Designing a minibinder for sporulation initiation phosphotransferase F

The binder covers a patch of sporulation initiation phosphotransferase F, from Burkholderiaceae, where a helix near the end of the target chain lies beside a strand. Nonpolar side chains fill the middle of this surface, and charged and polar groups surround them. The starting design is a helical minibinder of 89 residues that meets the patch with its first two helices.

Target sequence: MTKRVLIADDDDDALSCLANLLTGLGHQVAQASSGVQALDVARQFAPEVVILDLGMSPMDGLSAARALRALPEGPAMLLVALTGWGQPQHHAMTQEAGFDIHLVKPVSIDQLGFILSMTQP

Starting binder sequence: DEEDEEDEKIEKVFKKFRRKFFKFFRGKENEEEMIDAIELIFLMLRRILRRILAKAGKGRRYKRLKRRVIFNIEQILEEIIEEFKKKAQ

Predicted starting complex, target first:
């Protein structure tokens, strides 16, 4: 089932690669290179799923998540954090910011496929 | 009646979740991959629980819905244990 997916990463190559993957899975993909741009894109695109790479800037990613949750559609969005860390304190920070899921990089197509195959309950 | 319709909606959510998760889980080939999949399912089940109960208010409706959600979570946990046992054989 096709989802509207917004992805945010300041690494252009990583962003393009993930966009191609998700498009290949049959999804609509919008791209952003920063947390600020992700917020601007989200207002127009109305994403069902947002994937933020916290490697671009952890503080910007956490702030973006809080701002996304404040949008009218925000509570219904599935917010996914991509991190290079698996430490428990980073899990608490992502939960507090409003992320539903955190994934430790590298992420697999199987993980993304499973997550995106589930609609919001 | 309205309670029956709510219960059917919850069962439909969990039926879809079971089907998708166990297809994903059976494709895992080692213990590390299986543990990662279980961690992911906890996060997704927690989201499901929160969303269902957020609309329930308080009182009898909340208790009924919570009980049904917890029952389905327990069934999923039992199924995970059985899948572990099968793969250990």
């Amino acid at each position: 089932m096709t989802k509207r997916v917004l992805i945010a990463d300041d690494d252009d190559d990583a962003l393009s690669c993930l966009a191609n993957l998700l498009t290949g899975l049959g999804h609509q993909v919008a791209q952003a290179s920063s947390g600020v741009q992700a917020l601007d894109v989200a207002r127009q695109f109305a994403p069902e799923v947002v994937i933020l790479d916290l490697g671009m800037s952890p503080m910007d990613g956490l702030s973006a998540a809080r701002a996304l949750r404040a949008l009218p559609e925000g509570p219904a969005m599935l917010l996914v954090a991509l991190t290079g860390w698996g430490q428990p304190q980073h899990h608490a920070m992502t939960q507090e910011a409003g992320f539903d899921i955190h994934l430790v990089k590298p992420v697999s197509i199987d993980q993304l496929g499973f997550i995106l195959s589930m609609t919001q309950p | 009646d309205e309670e029956d319709e709510e219960d059917e909606k919850i069962e439909k959510v969990f039926k879809k979740f079971r089907r998708k998760f166990f297809k994903f889980f059976r494709g895992k080939e080692n213990e590390e991959e299986m543990i990662d999949a279980i961690e992911l399912i906890f996060l997704m089940l927690r989201r499901i629980l929160r969303r269902i109960l957020a609309k329930a208010g308080k009182g009898r409706r909340y208790k009924r819905l919570k009980r049904r959600v917890i029952f389905n979570i327990e069934q999923i946990l039992e199924e995970i244990i059985e899948e572990f046992k099968k793969k250990a054989q």

All structures and changes in binding described here are computed predictions, not measurements. Each candidate makes a replacement in the baseline, meaning the best design so far, and is compared with it.

1. Q: What happens when F17K puts a lysine in place of a phenylalanine in the binder's first helix? A: Predicted binding is stronger, and F17K enters the baseline. Both side chains rest against target M118, which lysine can do with the hydrocarbon stretch below its charged tip. Elsewhere, binder F21 gains contact with target M118, binder L40 with target L103, and binder I41 with target F114, while binder I48 and R51 let go of target P121. The benefit may come from this shift toward the nonpolar middle of the patch.

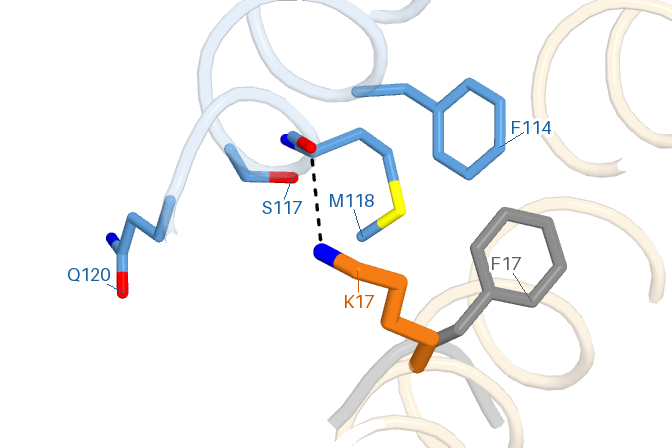
F17K, with the old side chain in gray, the new one in orange, and target F114, S117, M118 and Q120 in blue. The close-ups each come from a single predicted structure, whose polar contacts are dashed; the text counts only contacts that most of the models share.

2. Q: How does L40I, in the second helix, affect the design? A: Predicted binding is about the same, so the baseline keeps leucine. Binder L40 sits among target I101, L103, F114 and I115. Isoleucine, equal in size but branched closer to the backbone, trades target I101 for Q111 and holds the rest.

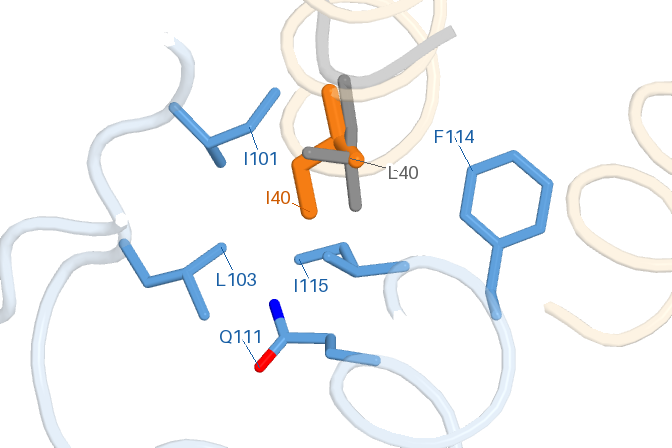
L40I beside target I101, L103, Q111, F114 and I115.

3. Q: F21Y adds a hydroxyl to a ring in the first helix. What follows? A: This candidate is a poorer predicted binder and is set aside. Either ring touches target F114 and M118, so the likely cost is placing a polar group against nonpolar neighbours. Farther away, binder R47 loses a hydrogen bond to the backbone of target M77, though it also moves clear of the like charge of target R69.

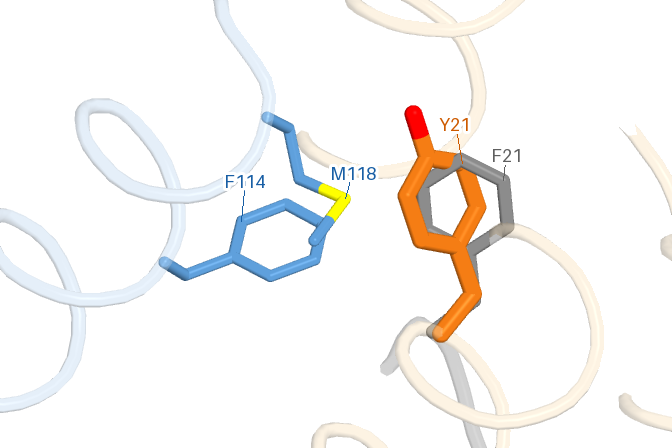
F21Y with target F114 and M118.

4. Q: Does a larger side chain earlier in the first helix, V13Y, make a difference? A: The candidate is predicted to bind about as well as the baseline, and valine stays. Both residues only graze target P121, so the added bulk finds no new partner.

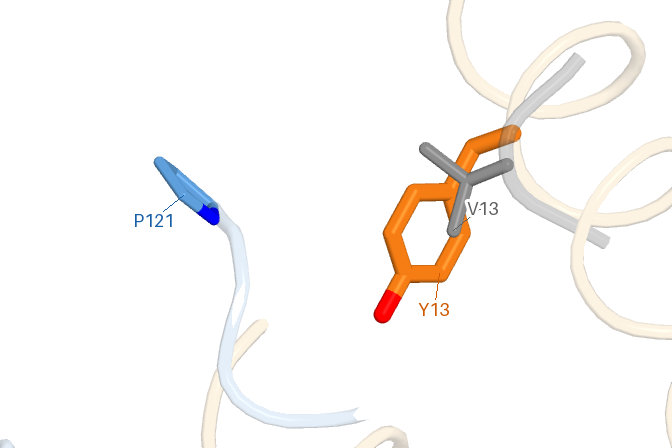
V13Y near target P121.

5. Q: What comes of exchanging a first-helix ring for a small polar group with F24S? A: Predicted binding is far weaker, and the replacement is dropped. In the baseline, binder F24 lies against D110, Q111 and F114 on the target helix. The serine variant cannot be placed reliably on the target, so its contacts are unknown. Serine is probably too small and polar to cover that surface.

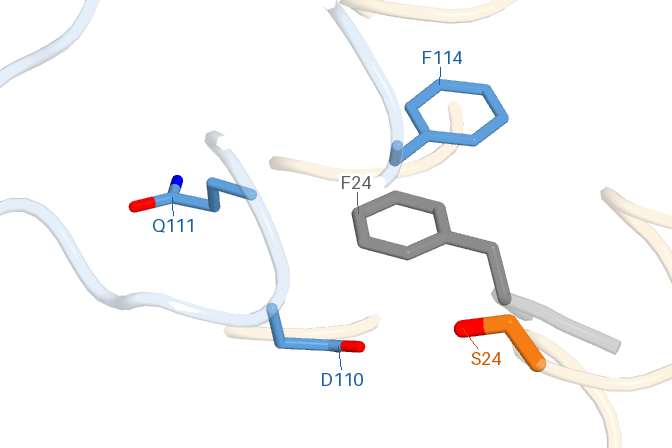
F24S laid onto the earlier design's pose, with target D110, Q111 and F114.

6. Q: How does a long, positively charged side chain fare at the same position, in F24R? A: It is predicted to bind far worse, so F24 remains. Arginine could in principle pair with target D110, but no dependable arrangement of the complex emerges. Together with the serine result, this suggests that the site needs the broad nonpolar face that phenylalanine presents to target F114 and its neighbours.

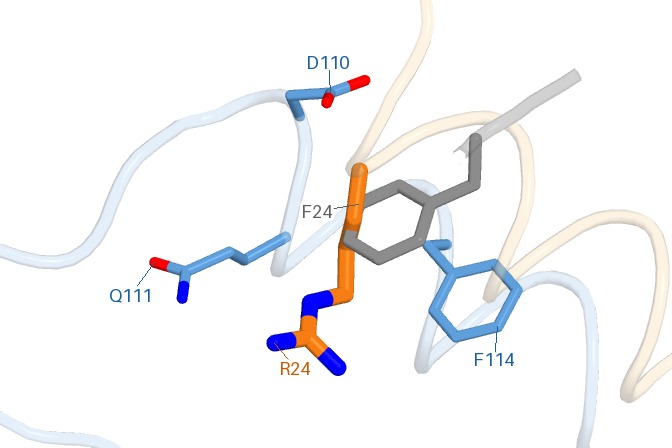
F24R superimposed on the earlier design's pose, beside target D110, Q111 and F114.

7. Q: R51V puts a short nonpolar residue in the second helix. What is the result? A: The candidate is a better predicted binder, and R51V is carried forward. Binder R51 leans on target A76, whereas valine has no lasting contact with the target. Binder M44 now reaches target I115, and binder R50 forms a hydrogen bond to the backbone of target P75. Binder R50 also takes over from R47 as the like charge near target R69. The gain seems indirect, perhaps arising because the helix settles differently without the long arginine.

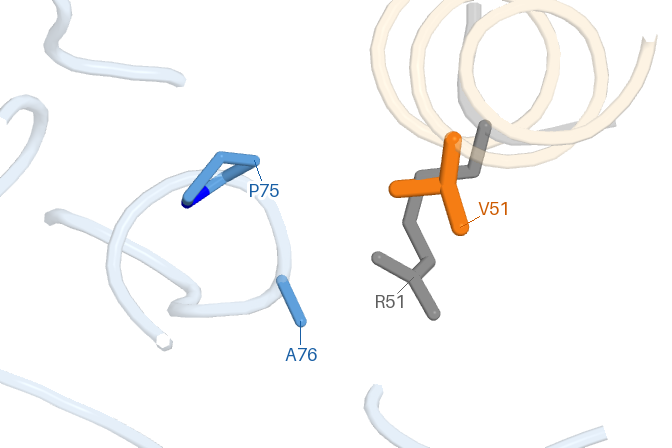
R51V with target P75 and A76.

8. Q: What does R47Y do, one turn earlier in that helix? A: It makes predicted binding stronger and joins the baseline. Binder R47 touches target L78 and D100 and donates a hydrogen bond to the backbone of target A76. Tyrosine gives up that bond, keeps the other contacts and adds target T119. Binder K17 also loses a hydrogen bond to the backbone of target Q120. A plausible reading is that the ring's fit at this partly polar edge outweighs the lost bonds.

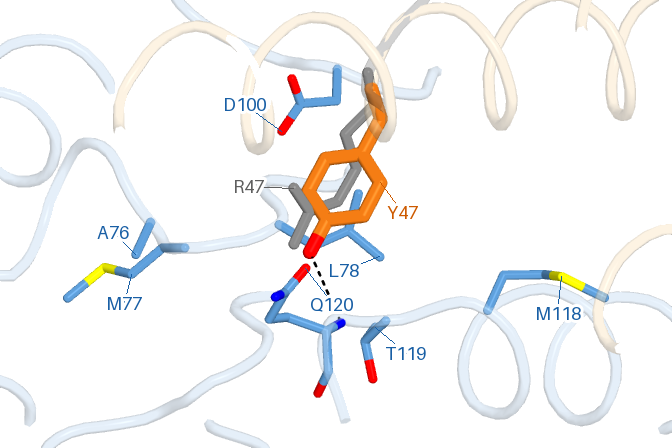
R47Y among target A76, M77, L78, D100, M118, T119 and Q120.

9. Q: With V51 and Y47 now in the binder, how does L40I compare? A: Predicted binding is essentially unchanged, and leucine is retained. Binder L40 contacts target I101, L103, Q111, F114 and I115, and isoleucine keeps all but I101. The site appears to accept either isomer in both backgrounds.

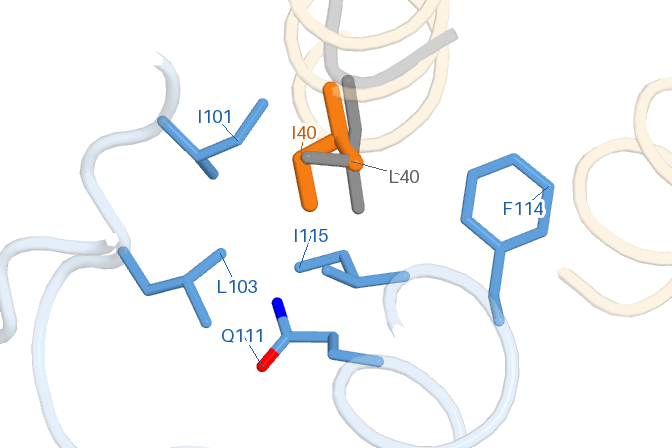
L40I surrounded by target I101, L103, Q111, F114 and I115.

10. Q: F21M swaps a first-helix ring for an unbranched, sulfur-containing chain. How does it fare? A: The candidate is predicted to bind better and becomes the baseline. Methionine meets target F114 and M118 just as phenylalanine does, so the contacts alone do not explain the gain. It may fit these neighbours more closely because it is flexible while still nonpolar.

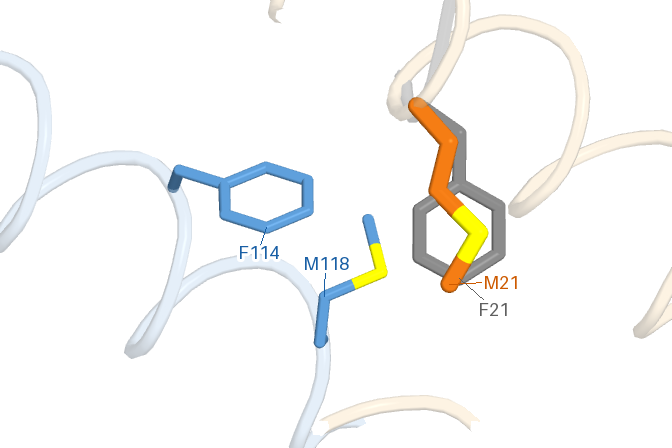
F21M next to target F114 and M118.

11. Q: What is the effect of trimming a side chain in the third helix with Y62A? A: Predicted binding holds about level, and the baseline stands. Neither tyrosine nor alanine stays in touch with the target, so the ring apparently adds little to the interface.

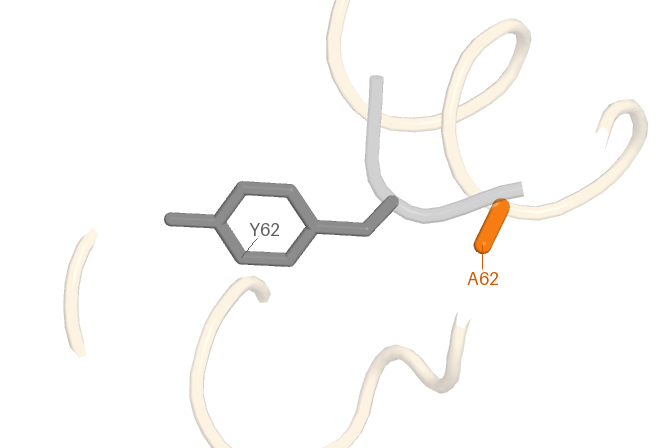
Y62A, with no target residue near enough to draw.

12. Q: Does reversing a charge in a binder loop, K58E, change anything? A: The result is a comparable predicted binder, and lysine is kept. Neither residue has a stable partner on the target, which probably explains why the sign of the charge matters so little here.

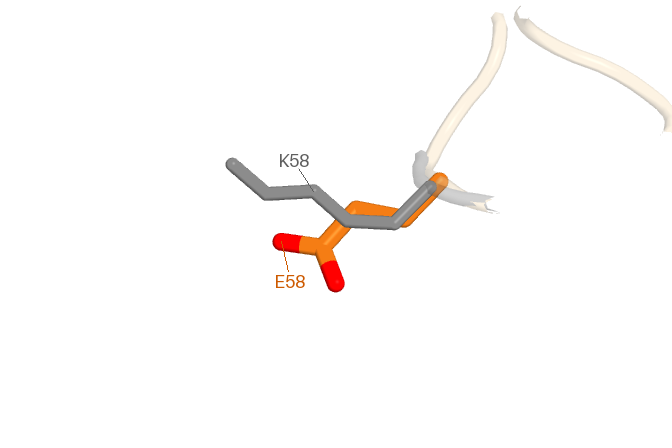
K58E, with no target residue within drawing range.

13. Q: What happens when M21N brings a short amide into the first helix? A: This is a far poorer predicted binder, and it is discarded. Asparagine does not maintain methionine's contacts with target F114 and M118. Binder K17 and K20 also come away from target M118, and K17 loses its hydrogen bond to that residue's backbone. Binder Y47 and I48 pick up target Q120, Y47 with a backbone hydrogen bond, but this does not compensate. A nonpolar residue at binder position 21 seems to help seat this stretch of helix.

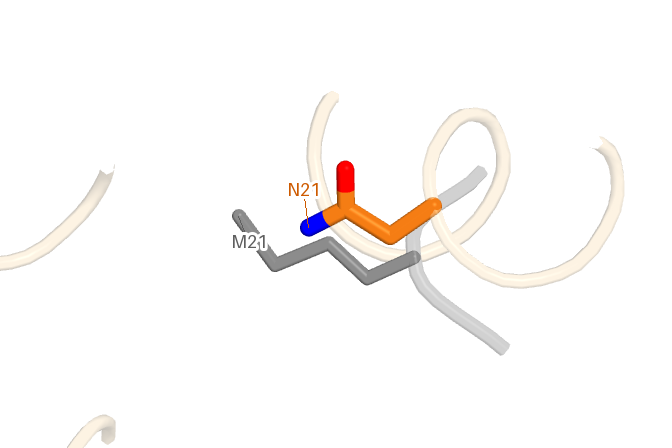
M21N, with the old binder laid onto the new pose and no target residue close enough to show.

14. Q: D36E lengthens an acidic side chain in the second helix. What does that do? A: Predicted binding stays much as it is, so aspartate remains. It makes no persistent contact with the target, and glutamate's extra carbon does not create one.

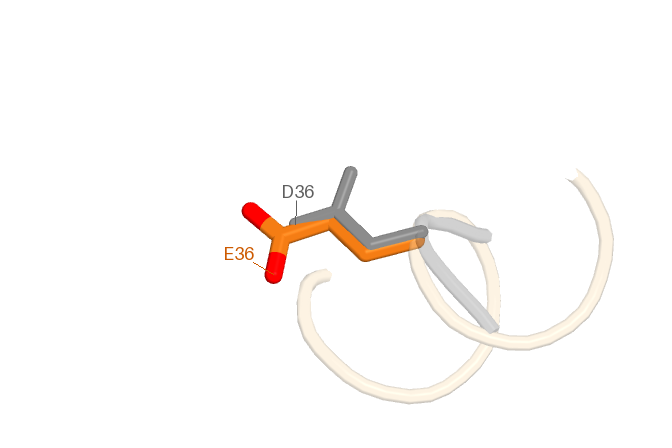
D36E, with no target residue near enough to appear.

15. Q: How does the design respond to K28R, which exchanges one positive loop residue for another? A: It is predicted to bind about equally well, and the replacement is not adopted. Both lysine and arginine form a salt bridge with target D110, so either seems to serve. Binder F24 gains a contact with target Q111, without a clear benefit.

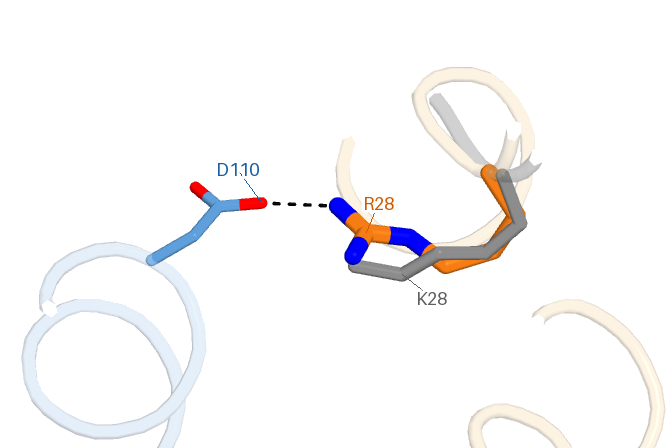
K28R with target D110.

16. Q: What does M21Y do in the first helix? A: Predicted binding is weaker, and methionine stays. Tyrosine holds on to target F114 but loses M118, and binder L40 parts from target L103. A new hydrogen bond from binder Y47 to the backbone of target Q120 does not make up the difference. Tyrosine trails both phenylalanine and methionine here, which suggests that its hydroxyl is poorly accommodated.

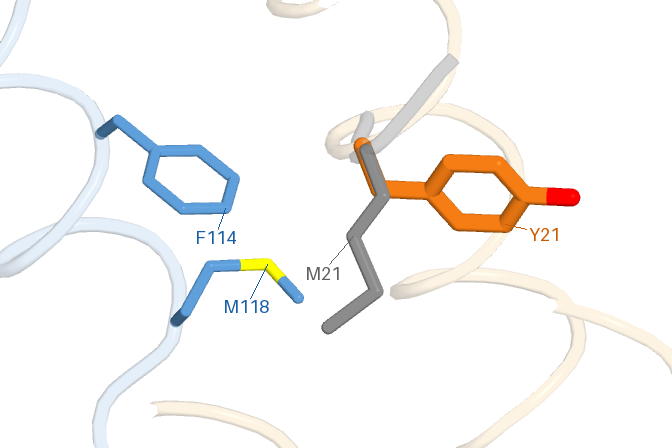
M21Y beside target F114 and M118.

The best design overall is F17K+F21M+R47Y+R51V. It is predicted to bind far better than the starting design, and its interface is modelled with confidence.

Final binder sequence: DEEDEEDEKIEKVFKKKRRKMFKFFRGKENEEEMIDAIELIFLMLRYILRVILAKAGKGRRYKRLKRRVIFNIEQILEEIIEEFKKKAQ

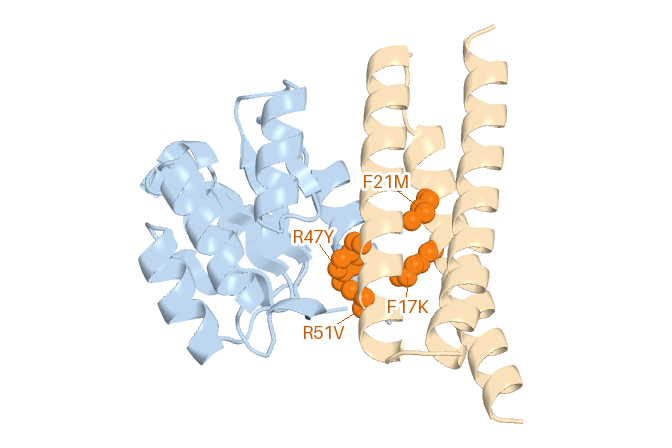
The whole final complex, with the target in pale blue, the binder in pale orange, and the side chains changed by F17K+F21M+R47Y+R51V as orange spheres.

The predictions favor a binder that covers target I101, L103, F114, I115 and M118 with nonpolar side chains. Binder M21 and F24 do this from the first helix, and L40, I41, L43 and M44 from the second. Position 21 does best with flexible methionine, position 24 with its phenylalanine ring, and position 40 equally well with leucine or isoleucine. The case for positions 41, 43 and 44 rests on modelled contacts alone, since none is varied.

Around that centre, the predictions prefer lysine to phenylalanine at binder position 17, next to target M118. They prefer tyrosine to arginine at binder position 47, against target L78, D100 and T119, and valine to arginine at binder position 51. Either lysine or arginine at binder position 28 can pair with target D110, while the replacements tried at binder positions 13, 36, 58 and 62 offer little. The main thing to avoid is polarity against target F114 and M118: tyrosine at binder position 21 weakens predicted binding, and asparagine there, or serine or arginine at position 24, weakens it greatly.